# Fitting a minibinder to a strand edge and an acidic helix

An exposed strand edge needs hydrogen-bond partners, hydrophobic side chains favor shelter from water, and acidic ones resist burial unless something compensates them. On the periplasmic immunogenic protein from Clostridium, all three lay side by side, and a 66-residue minibinder had to meet them with one small fold. Every structure and binding outcome here was predicted by a computer model, and none was measured.

Target sequence: MYNYRYPIDNFDLKKPGNILKVMGEGVVNVKPDIAQVVIGVITENVKLKESQNENTRIVNGIILSLNNMGIKSNDIQTTNYTVRIKNDYVDGKEIFRGYEVSNYLKISVVDIDSVGEVIDVSVDKGANFIDKINFVISDTTKYYNQALKLAIEDAQNKAIIMSSKLKAKVNILPLKIVEKTHISNEFSPSLALKTLNSTPIEAGETSIQALIEAVFVYI

Starting binder: RKFYASINGKRYELTGDLEDIKEVVKEAIRQIFDLQALKVALRAIKRAVGEKVHEAALREAIEERQ

The predicted pose of the binder on its target:
């Protein structure tokens, strides 16, 4: 007779009755290694072509000066180029004032300590618009993997604590691990990490978190 | 030529007038959580409007937080 009509691994992996299910958390605090700054050149002229030509001249001068500082052309990216008609309204009348040309550059600065100098040089060469600066980590995968290791160690420690109180022995090799870390495209990495931690960490540091759920067997 | 800064998606003209610069500095302190980013933003404002106006605006913005 089929006492083994039920293949062990296909419809009944023997689940131990004595399990501990725990959450593990790992956190790594990392200083960002790249600053991203947006600077811009806004020019205005009654003649569109003259506004555009002045804008191009100033932007090219900025790019050249940044290249001379050691910032590579690949680290300078045009992010916004717009032309807008400028009108004033005086006593309900629309008065043409000219064409406004805006040209924004996103500059990735690998040496974060030099970002102030990048700003200074850009302004000296004619930049007249500054946007927010983001500090980012170039290799988040390395630090997430470190956080993941810490999360697993945290879960193992919890299993040891719980089993010891139960006067039991725990197998620190988990029966099951599930990665629970939430990943979203809705956050700026540095702002989102600060918000998730609810308090600022030390200035210039970003918190990278891993969460896991682990199932351990005790006897 | 006029100088502009953008904070939290809002564009501010840096006129050199103390009250206008104080408002921009207060908004930067309120909206920028990263200390390094805040220092760089304040440096850009200082470059645009000069040291005296910047220092006065910063001092007044900090005192008003108390």
């Amino acid at each position: 007779m089929y006492n083994y009509r039920y293949p062990i691994d296909n419809f009944d992996l023997k689940k131990p009755g004595n399990i501990l299910k725990v959450m593990g958390e790992g956190v790594v605090n990392v200083k960002p290694d790249i600053a991203q700054v947006v600077i811009g050149v806004i020019t205005e002229n009654v003649k569109l072509k003259e506004s555009q030509n002045e804008n191009t001249r100033i932007v090219n001068g900025i790019i050249l000066s940044l290249n001379n500082m050691g910032i590579k052309s690949n680290d300078i990216q045009t992010t916004n180029y717009t032309v807008r008609i400028k009108n004033d309204y005086v006593d309900g009348k629309e008065i043409f004032r000219g064409y406004e040309v805006s040209n924004y550059l996103k500059i990735s600065v690998v040496d974060i300590d030099s970002v102030g100098e990048v700003i200074d040089v850009s302004v000296d060469k004619g930049a007249n618009f500054i946007d927010k600066i983001n500090f980012v980590i170039s290799d988040t995968t390395k630090y997430y993997n470190q956080a993941l290791k810490l999360a697993i160690e945290d879960a193992q420690n919890k299993a040891i604590i719980m089993s010891s109180k139960l006067k039991a022995k725990v197998n620190i090799l988990p029966l099951k691990i599930v990665e629970k870390t939430h990943i979203s495209n809705e956050f700026s990495p540095s702002l989102a990490l600060k918000t998730l931690n609810s308090t600022p960490i030390e200035a210039g540091e970003t918190s990278i978190q891993a969460l896991i759920e682990a199932v351990f067997v005790y006897i | 030529r006029k100088f502009y800064a953008s904070i939290n998606g809002k564009r501010y003209e840096l006129t050199g007038d103390l009250e206008d610069i104080k408002e921009v500095v207060k908004e930067a302190i309120r909206q920028i959580f990263d200390l390094q980013a805040l220092k760089v933003a304040l440096r850009a404002i200082k470059r645009a409007v000069g040291e005296k106006v910047h220092e006065a605006a910063l001092r007044e913005a900090i005192e008003e937080r108390q």

Each variant made one edit to the incumbent, meaning the best design so far.

## The strand edge and its hydrophobic neighbors

The first edit was Arg1 to Met. At the binder's tip, Arg1 hydrogen-bonded to the backbone of target Ile42 and Gly126 and rested against Asn128. With Met present, the predicted hold loosened, and no reliable pose emerged. Methionine's side chain cannot donate hydrogen bonds, which may explain the loss.

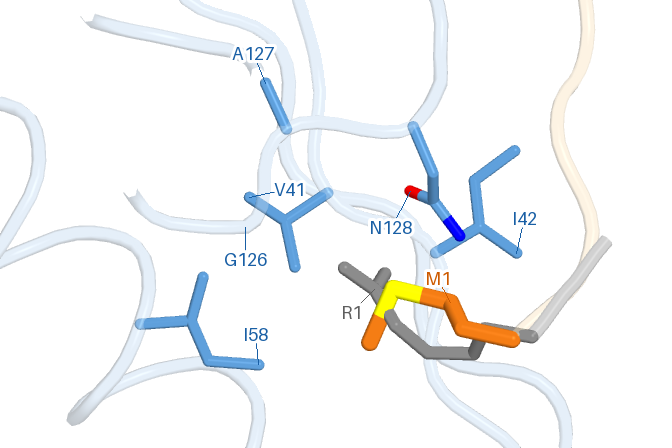
Arg1 to Met near target Ile42, Gly126 and Asn128, with the old side chain gray, the new one orange and target residues blue. In every panel, a dashed line is a polar contact in that particular model; the text follows the consensus of the predictions, so the two can differ.

Gln36 to Ile altered a residue in the binder's second helix that lay against target Phe135. This variant's computed affinity seemed lower than the incumbent's, and its placement was uncertain. Isoleucine branches close to the backbone and perhaps lacked glutamine's flexible reach.

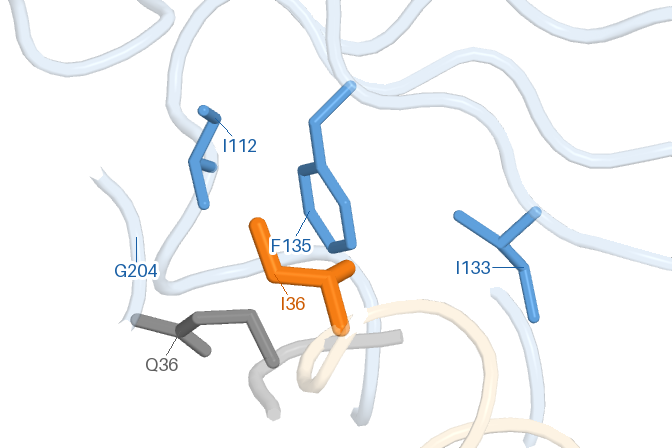
Gln36 to Ile, overlaid on the earlier design's pose, near target Ile133, Phe135 and Gly204.

Ser6 to Tyr fell in the binder's first strand. Ser6 paired with the backbone of target Ile130, touched Phe129 and hydrogen-bonded to Asp131. If this edit were made, the model suggested, binding would be compromised. No dependable complex formed, possibly because a bulky ring could not fit where the small hydroxyl had.

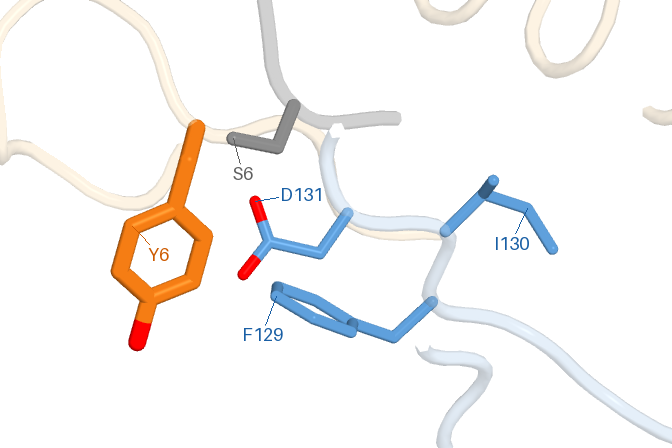
Ser6 to Tyr beside target Phe129, Ile130 and Asp131.

Consider Ala37 to Trp, at a second-helix position that touched target Phe135. It left predicted binding about the same and was not kept. Tryptophan lay against target Asp131, Lys132 and Ile133 instead, apparently trading one patch for another of similar worth.

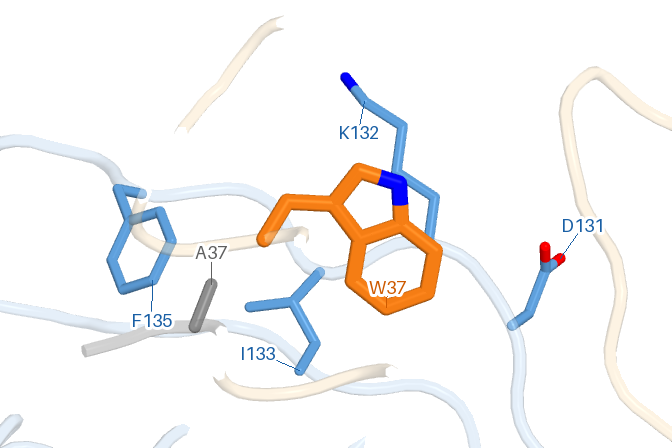
Ala37 to Trp with target Asp131, Lys132, Ile133 and Phe135.

Phe3 to Ile removed a ring, just ahead of the binder's first strand, that nestled against target Val123, Asn128 and Ile130. With isoleucine there, the modelled grip slackened. The binder could not be placed with confidence, so either the lost ring or the new branched shape might have been responsible.

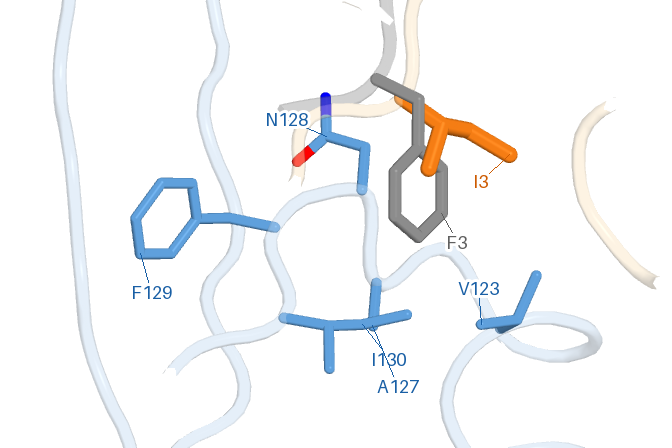
Phe3 to Ile near target Val123, Asn128 and Ile130.

Asp34 to Leu changed the loop before the binder's second helix, where aspartate touched target Phe135. Predicted affinity appeared lower than the incumbent's, with no trustworthy pose. Aspartate often stabilizes the start of a helix, so the cost may have arisen within the binder.

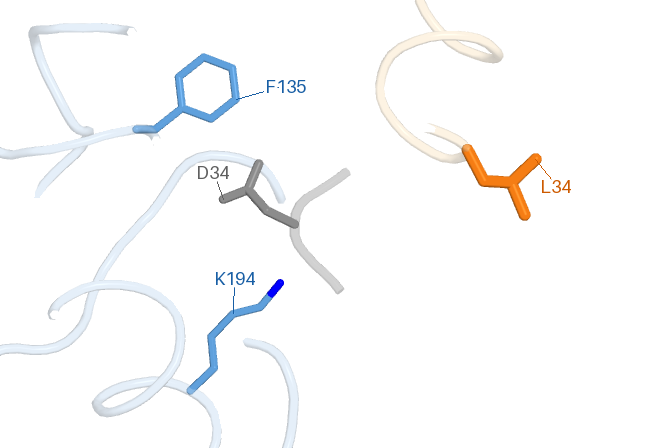
Asp34 to Leu, superimposed on the earlier design's pose, with target Phe135 and Lys194.

Phe3 to Ser put a small polar group in place of the ring beside target Val123, Asn128 and Ile130. Were this edit made, binding was expected to be essentially untouched, and the incumbent stayed. Serine reached only Asn128, suggesting that isoleucine's trouble had been its shape more than the missing ring.

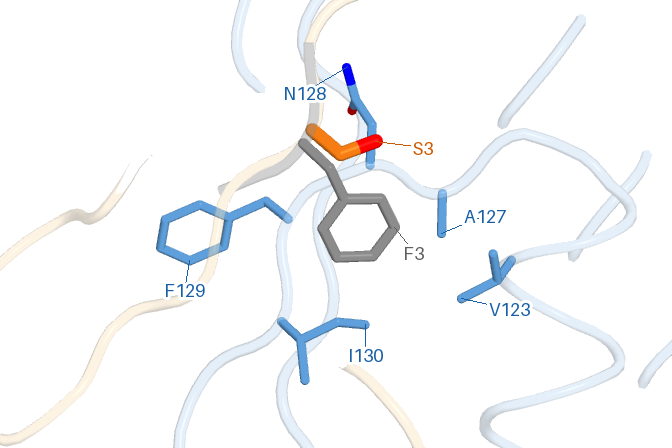
Phe3 to Ser near target Val123, Asn128 and Ile130.

Take Arg1 to Glu, which reversed the charge of the residue bonded to the backbone of target Ile42 and Gly126. It hurt predicted binding and left the pose unresolved. Like methionine, glutamate has no side-chain donor for backbone carbonyls, a plausible common cause.

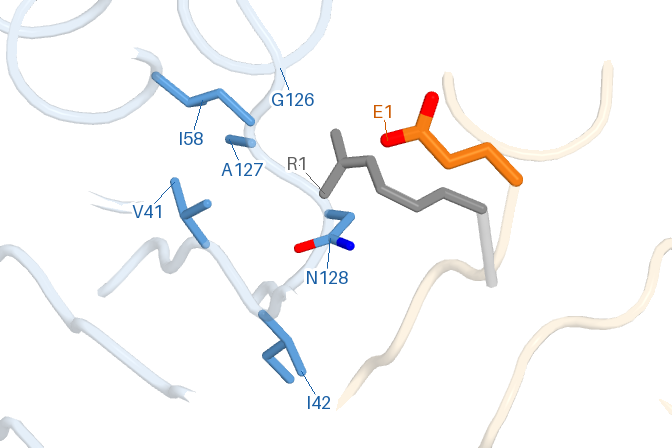
Arg1 to Glu with target Ile42, Gly126 and Asn128.

Phe3 to Met offered a flexible chain to the ring's partners, target Val123, Asn128 and Ile130. With methionine in place, the computed grip held about steady, and Phe3 was retained. Methionine touched the same partners, probably because an unbranched chain could adapt to the space.

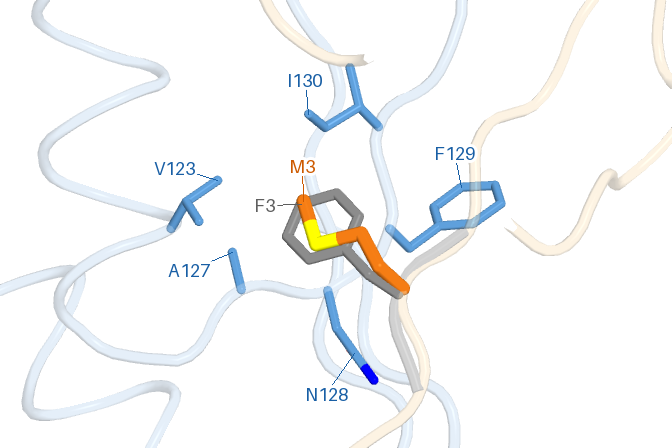
Phe3 to Met near target Val123, Asn128 and Ile130.

## The acidic helix and the outlying loops

Arg43 to Val shortened a second-helix residue that leaned on target Gly116 and formed a salt bridge with Asp120. Seemingly, modelled affinity fell below the incumbent's, and no convincing pose was found. Valine had neither the reach nor the charge for that bridge, and its weaker helix preference may have added to the cost.

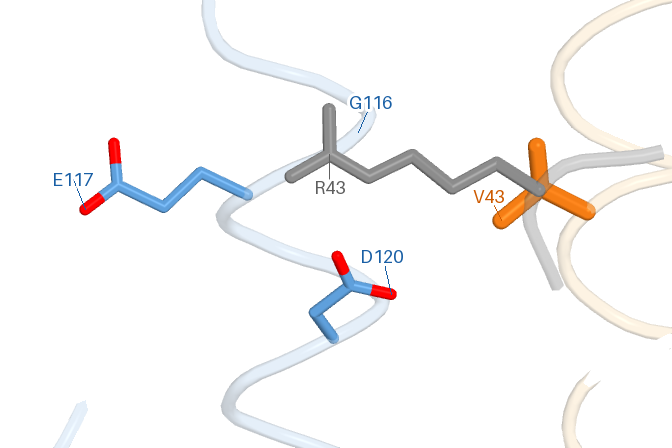
Arg43 to Val opposite target Gly116, Glu117 and Asp120.

Asp34 to Tyr brought an aromatic ring to the loop position touching target Phe135. If it were made, the prediction ran, binding would suffer. The complex was again poorly defined. Both leucine and tyrosine had now fared worse, consistent with a structural role for the aspartate.

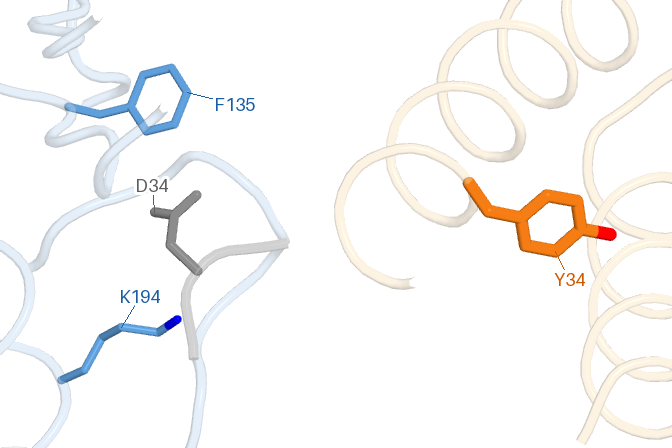
Asp34 to Tyr, overlaid on the earlier design's pose, with target Phe135 and Lys194.

Let's turn to Phe33 to Pro, in the same binder loop, where phenylalanine touched target Leu191. It helped predicted binding, and this variant became the incumbent. Proline sat against target Pro189, and its backbone hydrogen-bonded to Ser190. That bond, or a stiffer approach to the helix, could account for the gain.

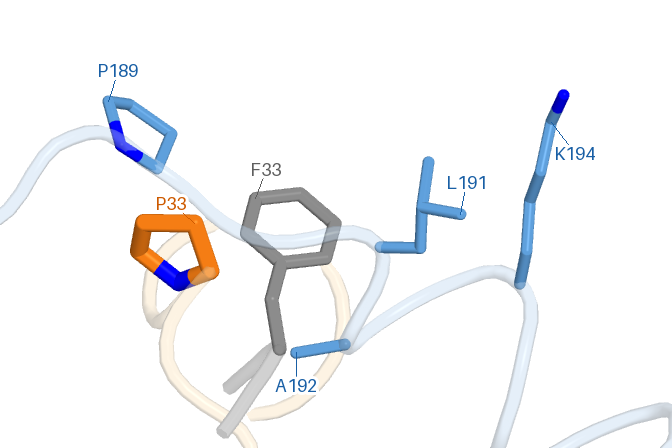
Phe33 to Pro near target Pro189 and Leu191.

Arg65 to Leu changed the end of the binder's third helix, where arginine rested on target Leu193. Provided leucine was present, the predicted hold tightened, so it joined Pro33 in the incumbent. The partner was still Leu193, which presumably favored a nonpolar neighbor over a charged one.

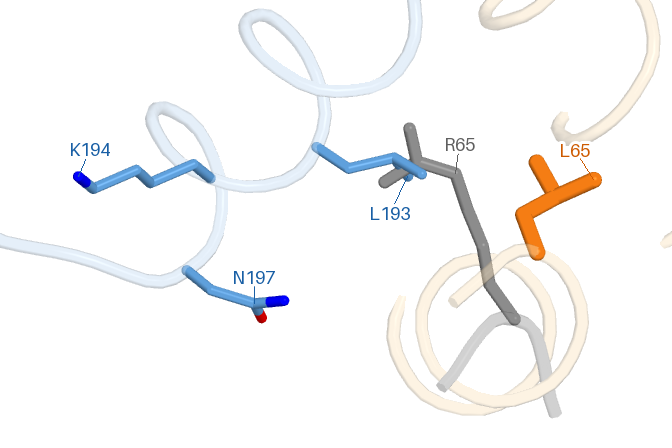
Arg65 to Leu with target Leu193, Lys194 and Asn197.

## The surface between strand and helix

Ala37 to Asp introduced a charge where a methyl group had met target Phe135. Computed affinity appeared far lower than the incumbent's. Aspartate hydrogen-bonded to the backbone of target Ile133. Elsewhere, binder Gln36 and Leu38 picked up target Glu202 and Leu196 respectively, while binder Val40 lost target Val115. Since tryptophan had been tolerated earlier, the likely problem was burying a charge, at a price the new contacts could not repay.

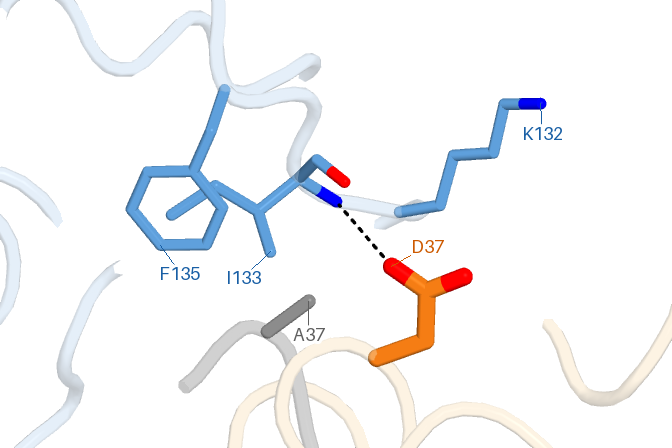
Ala37 to Asp beside target Lys132, Ile133 and Phe135.

Gln36 to Arg lengthened another side chain that lay against target Phe135. If this edit were made, the model indicated, binding would improve, and it was carried forward. Arginine still touched Phe135, so the contacts alone did not explain the gain. A long, flexible cation may have suited the aromatic ring better than glutamine or isoleucine did.

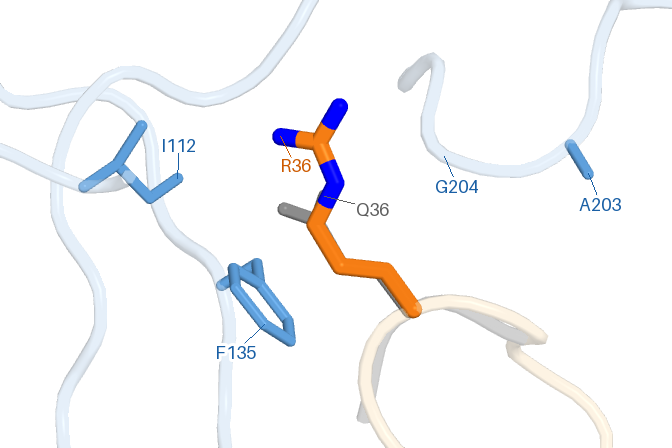
Gln36 to Arg near target Phe135, Ala203 and Gly204.

Now consider Phe3 to Leu, back at the ring that had started out against target Val123, Asn128 and Ile130. It hurt predicted binding severely and was dropped. Leucine kept only Asn128, and binder Arg43 lost its hydrogen bond to the backbone of target Gly116. Serine had shed the same local contacts harmlessly, albeit in an earlier incumbent, so branched leucine and isoleucine may have nudged the wider interface out of position.

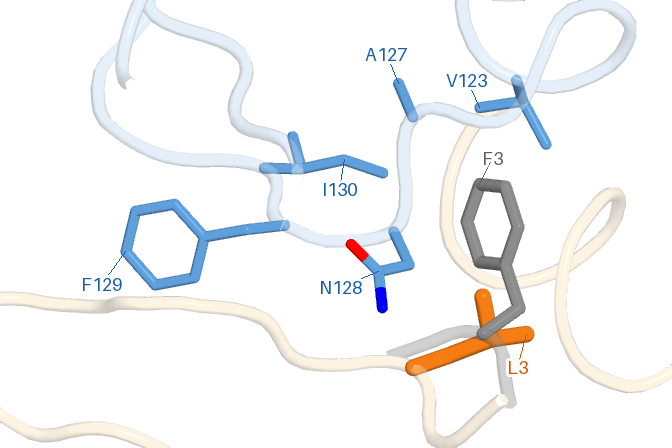
Phe3 to Leu near target Val123, Asn128 and Ile130.

Ala44 to Phe enlarged a second-helix residue that touched only target Ile130. With phenylalanine present, the modelled hold tightened, and the variant became the incumbent. The ring reached target Ile119, Val123, Asn128, Phe129 and Ile130, probably filling space between helix and strand that alanine had left open. Binder Arg11 also settled against target Ile42 and Phe129, and binder Val40 against target Phe135, while binder Arg1 gave up its links to target Ile42 and Asn128.

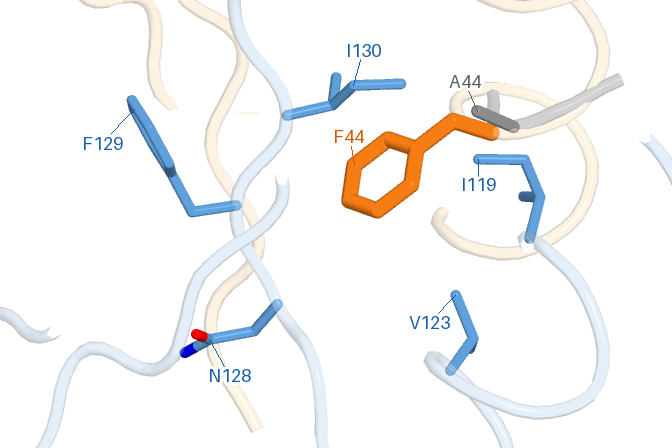
Ala44 to Phe among target Ile119, Val123, Asn128, Phe129 and Ile130.

## The interface as a whole

The best design overall combined Phe33 to Pro, Arg65 to Leu, Gln36 to Arg and Ala44 to Phe. Its predicted binding was far better than the starting binder's, and its interface was modelled with confidence.

Final binder: RKFYASINGKRYELTGDLEDIKEVVKEAIRQIPDLRALKVALRFIKRAVGEKVHEAALREAIEELQ

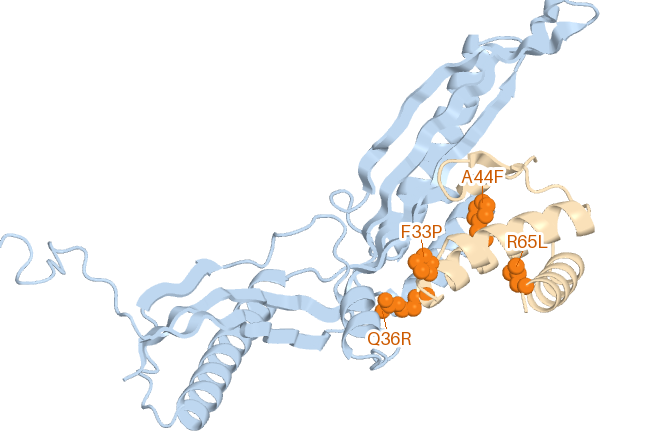
The whole final complex, with the target pale blue, the binder pale orange and side chains that differ from the start as orange spheres.

The predictions favored a binder that paired a strand with the target's edge and laid a helix beside it. Binder Tyr4 and Ser6 supplied backbone hydrogen bonds along target Asn128 and Ile130, with small, polar serine preferred to tyrosine at position 6. Binder Arg11 added a salt bridge to target Glu100.

On the binder's helix, they favored a hydrophobic center flanked by arginines. Val40 and a large Phe44 covered the nonpolar surface around target Ile119, while position 37 called for an uncharged side chain. Long, flexible Arg36 suited target Phe135 and reached the backbone of Gly204, and binder Arg43 and Arg47 answered the acidic patch of target Asp120 and Asp124.

At the binder's margins, the predictions favored Pro33, Asp34 and Leu65, although none showed a target contact in the final model, so their value may have been indirect. Arg1 also beat its replacements, before Phe44 arrived. The edits to avoid, by these predictions, were branched aliphatic residues at binder positions 3 and 36, large hydrophobic ones at 6 and 34, removal of the arginine at 43 and, especially, an acid at 37.